Client: The target is a DUF6916 domain-containing protein from Betaproteobacteria: MNVPSQAQLNDTLGQTYRLVLPWGESMPVELVRVSSGVPMNTRYCCYAAEFALPAGTQLGQAVYTLAPPAPGGDALSWPLLLTPIGPAEDGPVLMEAVFHYPVPQVQAESAGA

The starting minibinder is: SRLKAALKRLLGPKATPELLRDIAQLKSKFDSMKAVGPLSPEEVKKIKRQFNYLLKMYGAPPKYYDKLFEVFIKDN

Predicted starting complex, target first:
Amino acid sequence: MNVPSQAQLNDTLGQTYRLVLPWGESMPVELVRVSSGVPMNTRYCCYAAEFALPAGTQLGQAVYTLAPPAPGGDALSWPLLLTPIGPAEDGPVLMEAVFHYPVPQVQAESAGA
Amino acid sequence: SRLKAALKRLLGPKATPELLRDIAQLKSKFDSMKAVGPLSPEEVKKIKRQFNYLLKMYGAPPKYYDKLFEVFIKDN
Repeated sequence: MNVPSQAQLNDTLGQTYRLVLPWGESMPVELVRVSSGVPMNTRYCCYAAEFALPAGTQLGQAVYTLAPPAPGGDALSWPLLLTPIGPAEDGPVLMEAVFHYPVPQVQAESAGA
Repeated sequence: SRLKAALKRLLGPKATPELLRDIAQLKSKFDSMKAVGPLSPEEVKKIKRQFNYLLKMYGAPPKYYDKLFEVFIKDN
């Protein structure tokens, strides 16, 4: 499973990620919020990340490729569904990714495909 | 689906194939979130904002948003 961890997202809060559009063009996006969900049990992680688009930019919902800030960004790009959230009054458009995965801790009970 | 039918009925020509695809994709996201845990009120509110924003991007009249979201939430 190739997704950013909640810890990685928290560690890079406020930093610039690279968003690759489906047609290959890329743009800078800022990680502005990381939030925890309400997990069903201790074997699952539920978290979300919100990314701010550049001022004046609108994007639709799609699967985009997201690359973390350097260093190591090239090897860790992720295809993620991002959904636009309507902007606050004068704020940028925010894009949300959500994550719900089995916890990959020591002896995770659901070690499957 | 009931959601697809409601979109076509209430929005008419604004229920383009692109809107229907985007709404179906958001529904799949919502269903996946529900499958692994209960949604907090804040998560439901954010899904509603995302739903309304997609409708707005396609020019849907705001007077239908709440009714369509009720259908979205209840759709199997």

Where do they meet?

Consultant: Binder helices 2 and 3 lie across the target's strands, covering hydrophobic Leu81, Ile85 and Val98, with Tyr44 and His100 nearby and acidic Glu50 and Glu96 alongside. All structures and binding changes here come from computer prediction, not measurement.

Client: The binder's loop residue Ser40 just grazes target Val38. What does S40P do?

Consultant: Predicted binding is reduced. Proline also only brushes Val38, and may restrict the loop for no gain. The starting design remains the parent, the best so far.

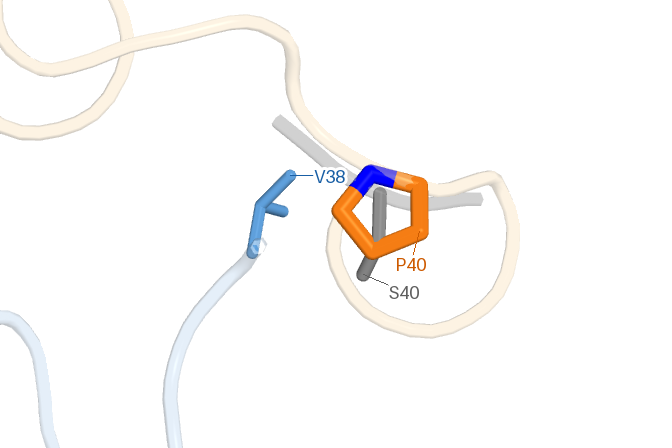
S40P beside target Val38, with the old side chain gray, the new one orange and target residues blue. The close-ups each come from a single predicted structure, whose polar contacts are dashed; some don't hold up in repeat predictions, and the text doesn't count them.

Client: Met33, in binder helix 2, packs against target Val98 and His100. What about M33H?

Consultant: It is predicted to destabilize the complex and is dropped. Histidine makes no lasting contact, and binder Val36 trades target Tyr44 for Val38. A polar ring probably suits this hydrophobic spot less well.

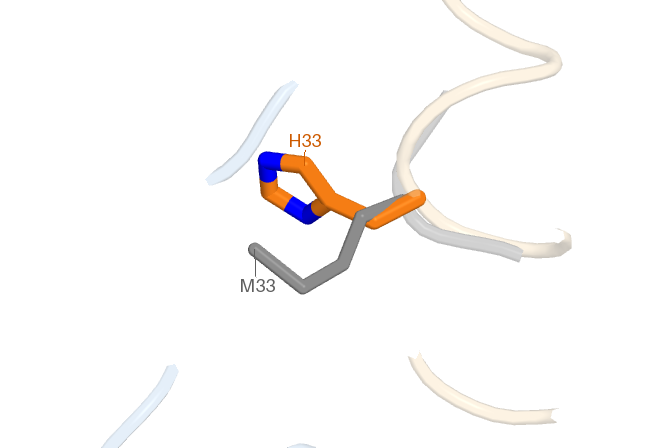
M33H, with the old binder laid onto the new pose.

Client: In helix 2, binder Asp22 and Gln25 hydrogen-bond to target Gln61, while Lys29 bonds to target Thr83 and Glu96. And D22N, Q25R and K29R together?

Consultant: This variant has reduced predicted binding, so the parent stays. Asn22 adds a bond to Gln61 and Arg29 keeps the Glu96 salt bridge, but the Thr83 bond goes and Arg25 only skims the surface. The arginines may fit poorly, though no mutation is isolated.

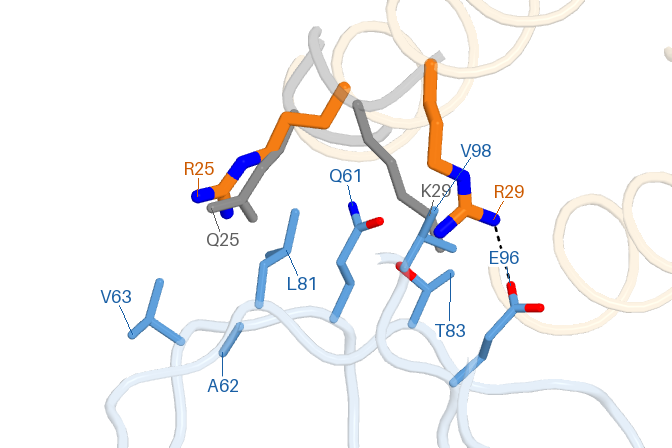
K29R and Q25R near target Gln61, Leu81, Thr83 and Glu96.

Client: Binder Gly37, in the loop, lightly touches target Val38 and Met40. How does G37V fare?

Consultant: Predicted binding is improved, making this the parent. Valine lightly touches target residues Gly37 through Met40, perhaps adding hydrophobic cover. Binder Glu43 also now sits near target Glu96, a like charge.

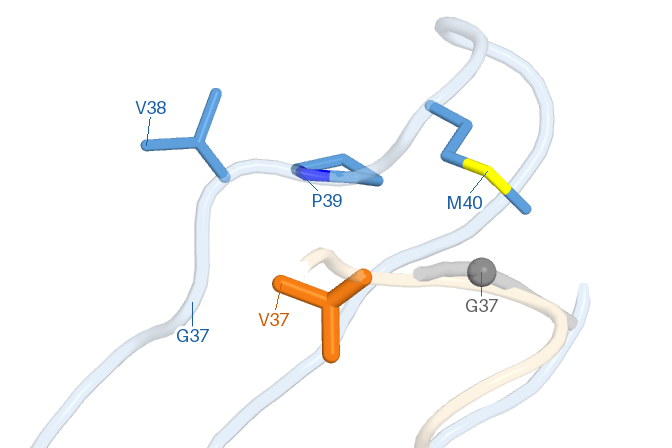
G37V beside target Gly37, Val38, Pro39 and Met40.

Client: In this parent, binder Ser40 has no lasting contact. What does S40P do here?

Consultant: Predicted binding is sharply reduced, and the mutation is dropped. Proline grazes target Val38, while binder Val36 loses target Tyr44. Both results suggest that proline constrains the loop unfavorably.

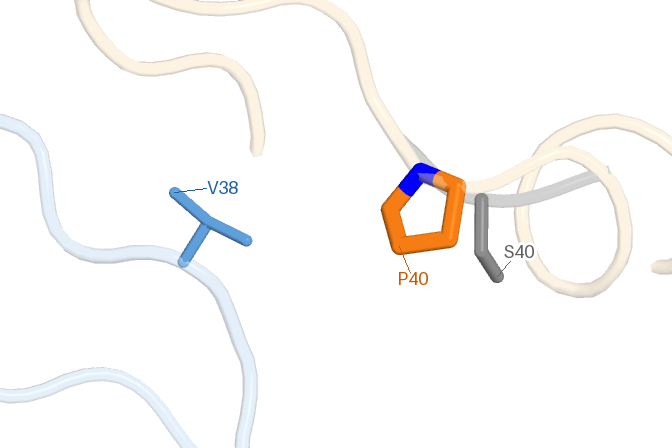
S40P in the Val37 parent, beside target Val38.

Client: Glu42, in binder helix 3, also has no lasting target contact. What about E42L?

Consultant: It is predicted to destabilize the complex greatly, and the binder cannot be placed reliably. The contacts do not explain why. Glutamate stays.

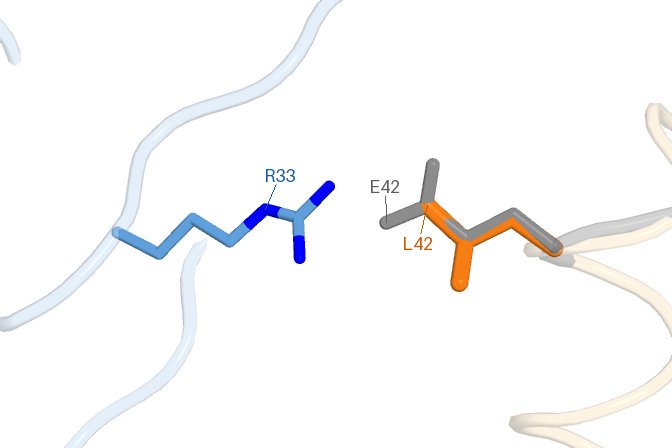
E42L laid onto the parent's pose, near target Arg33.

Client: Binder Met33 now packs only against target Val98. How about M33L?

Consultant: This one is predicted to stabilize the complex and becomes the parent. Leucine keeps Val98, and binder Val37 settles against target Pro39. Leucine is hydrophobic like methionine but less flexible, which may steady the fit.

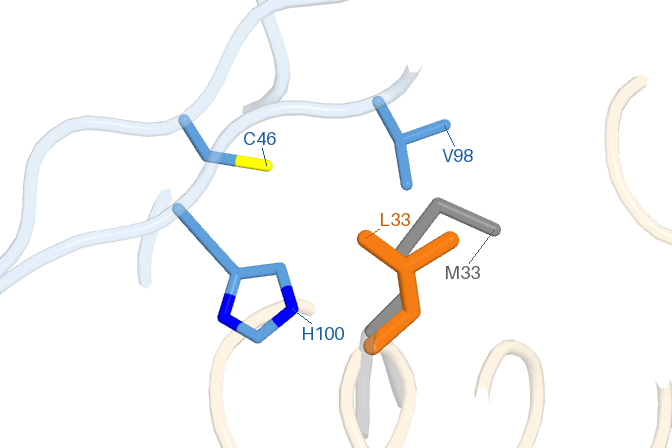
M33L near target Cys46, Val98 and His100.

Client: Gln50, in binder helix 3, rests on target Thr83 and Ile85 and hydrogen-bonds to Glu96. And Q50L?

Consultant: Predicted binding is greatly reduced, with no dependable pose, so glutamine stays. Leucine cannot hydrogen-bond, and would probably leave that target carboxylate short of a partner.

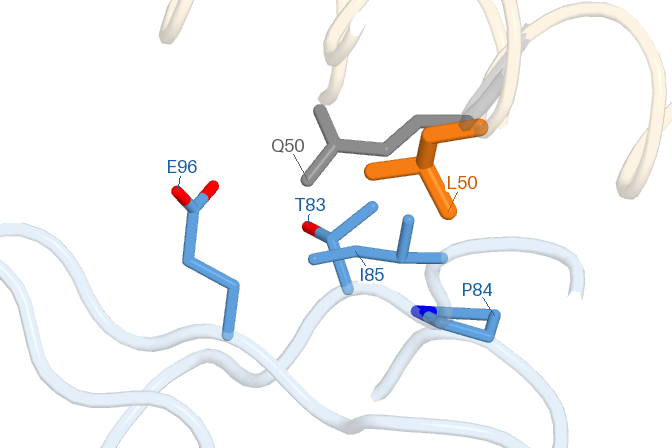
Q50L laid onto the parent's pose, near target Thr83, Ile85 and Glu96.

Client: Binder Val36, in helix 2, packs against target Tyr44 and His100, and its backbone bonds to that of target Met40. What does V36T do?

Consultant: Predicted binding is much reduced, and the parent stands. Threonine only brushes Met40, and binder Val37 and Pro38 lose packing too. The shapes are similar, so the likely cause is a hydroxyl where a methyl met aromatic rings.

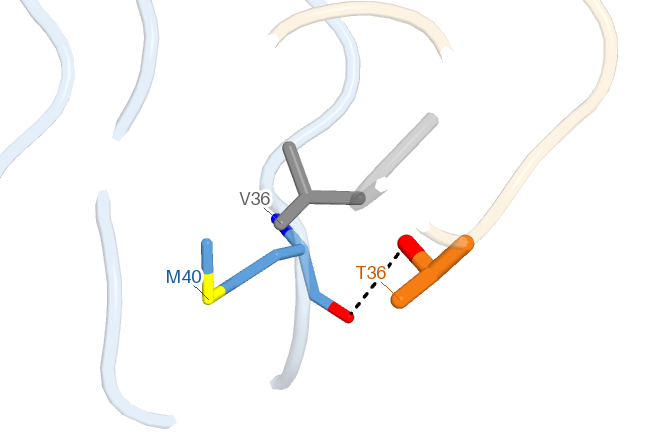
V36T near target Met40, with the old binder laid onto the new pose.

Client: Binder Ser32 grazes target His100, binder Val37 packs against target Gly37, Val38, Pro39 and Cys46, and binder Glu43 lies near target Glu96. What about S32E, V37G and E43M?

Consultant: Predicted binding is improved, and all three carry forward. The pose shifts. Glu32 makes no lasting contact, the restored glycine skims target Tyr44 and His100, and Met43 packs against target Cys46 and Val98. Binder Leu33 gains target Phe99 and a backbone bond to His100, while binder Lys29 trades target Thr83, Glu96 and Val98 for Leu81. Replacing charge repulsion with hydrophobic packing at 43 plausibly helps, but the credit cannot be divided.

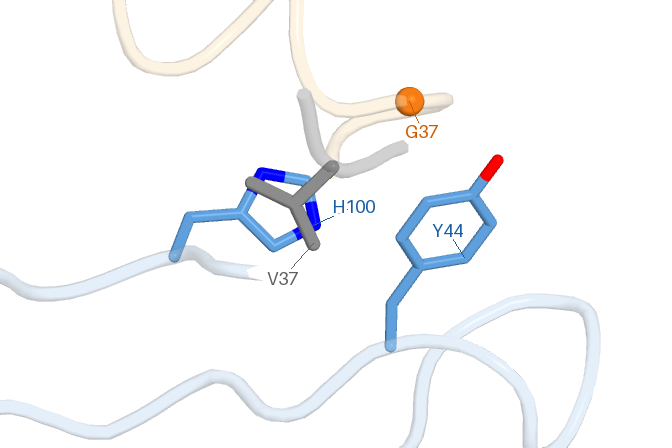
V37G near target Tyr44 and His100, with the old binder laid onto the new pose.

Client: Val44, in binder helix 3, has no lasting target contact. And V44I?

Consultant: Predicted binding is essentially unchanged, so valine stays. Isoleucine makes no steady contact either.

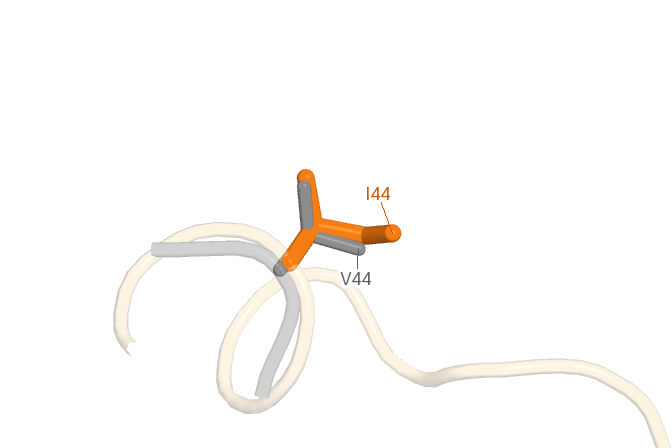
V44I, with no target residue close by.

Client: Binder Gln25 hydrogen-bonds to target Gln61, binder Gln50 to target Glu96, and binder Tyr53 lies on target Pro84, Ile85 and Gly86. How do Q25F, Q50S and Y53W fare?

Consultant: Together they are predicted to destabilize the complex strongly, and none is kept. Tryptophan additionally reaches target Pro87, but phenylalanine only grazes Gln61 and Leu81, and serine retains just Thr83. Losing both hydrogen bonds may be the cost, which would agree with Q50L.

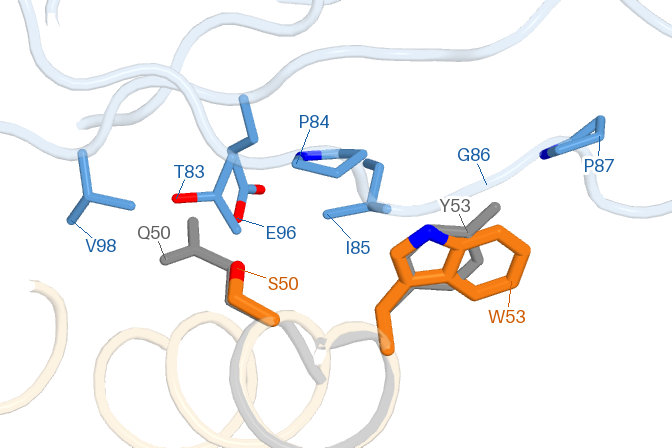
Y53W and Q50S near target Thr83 through Pro87 and Glu96.

Client: Lys67, in binder helix 4, makes no lasting contact. What does K67E do?

Consultant: It leaves predicted binding about the same and is not kept. Glutamate also stays clear of the target, which probably explains the tolerated charge reversal.

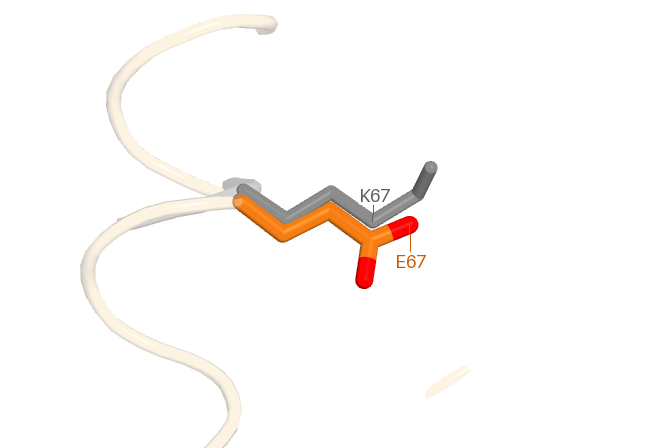
K67E, with no target residue close by.

Client: Binder Arg2, Ser28 and Tyr58, in helices 1, 2 and 3, also lack steady contacts. What about R2M, S28A and Y58H?

Consultant: Predicted binding is effectively unchanged, and the parent stays. None of the replacements engages the target.

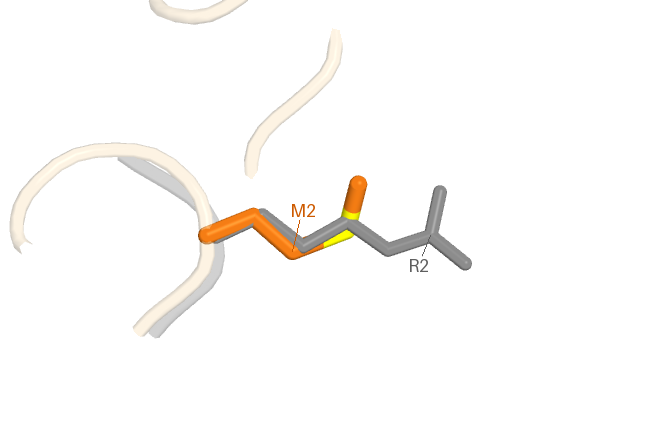
R2M, with no target residue close by.

Client: Arg49, in binder helix 3, forms salt bridges with target Glu50 and Glu96 and packs against Ile85. And R49E?

Consultant: The mutation greatly reduces predicted binding and leaves no reliable pose. A negative charge facing two glutamates presumably turns attraction into repulsion. Arginine stays.

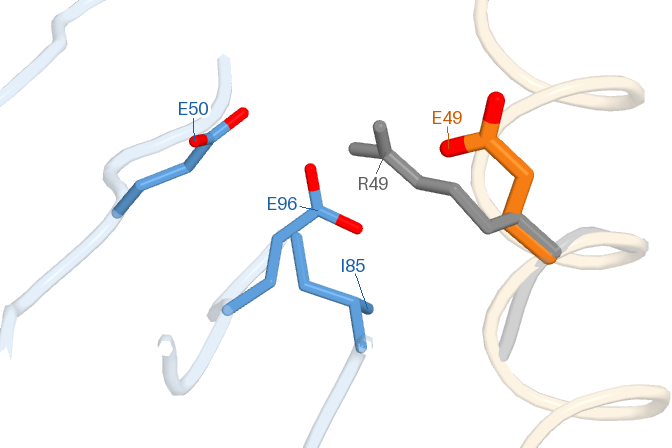
R49E laid onto the parent's pose, near target Glu50, Ile85 and Glu96.

Client: Binder Leu26 grazes target Gln61 and Thr83, binder Leu33 packs against target Val98, Phe99 and His100, and the binder's loop residue Leu39 rests on His100. What about L26G, L33Y and L39T?

Consultant: Predicted binding is severely reduced, with no trustworthy pose, so all are dropped. Glycine may loosen helix 2, tyrosine may crowd the site, and threonine offers less hydrophobic surface, but their effects cannot be separated.

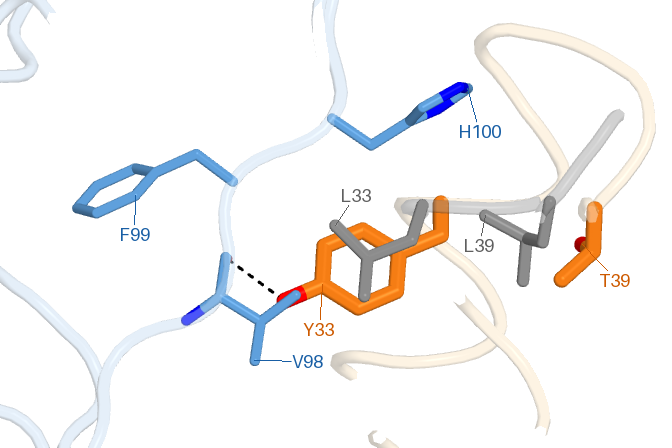
L33Y and L39T near target Val98, Phe99 and His100.

Client: Which design is best overall?

Consultant: The current parent, which differs from the start by S32E, M33L and E43M. Its predicted binding is greatly improved, and its interface is modelled with confidence: SRLKAALKRLLGPKATPELLRDIAQLKSKFDELKAVGPLSPEMVKKIKRQFNYLLKMYGAPPKYYDKLFEVFIKDN

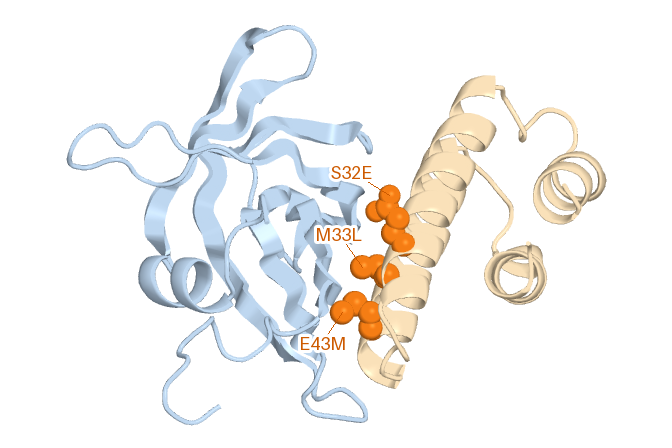
The final complex, target pale blue and binder pale orange, with side chains that differ from the start as orange spheres.

Client: What does this target want from a binder?

Consultant: The predictions favor hydrophobic side chains over the target's Tyr44, Cys46, Val98 and His100: binder Leu33 and Val36, supported by Leu39 and Met43. At the target's acidic Glu50 and Glu96, they favor positive charge and hydrogen-bond donors, supplied by binder Arg49, Gln50 and Lys46. Binder Asp22 and Gln25 bond to target Gln61, and binder Tyr53, Leu54 and Met57 cover the stretch from target Thr83 to Gly86, though these and Leu39, Met43 and Lys46 are not tested singly.

On the binder, the predictions argue against histidine at 33, threonine at 36, proline at 40, negative charge at 49 and losing the donor at 50. They also disfavor leucine at 42, so a position without contacts is not always free to change.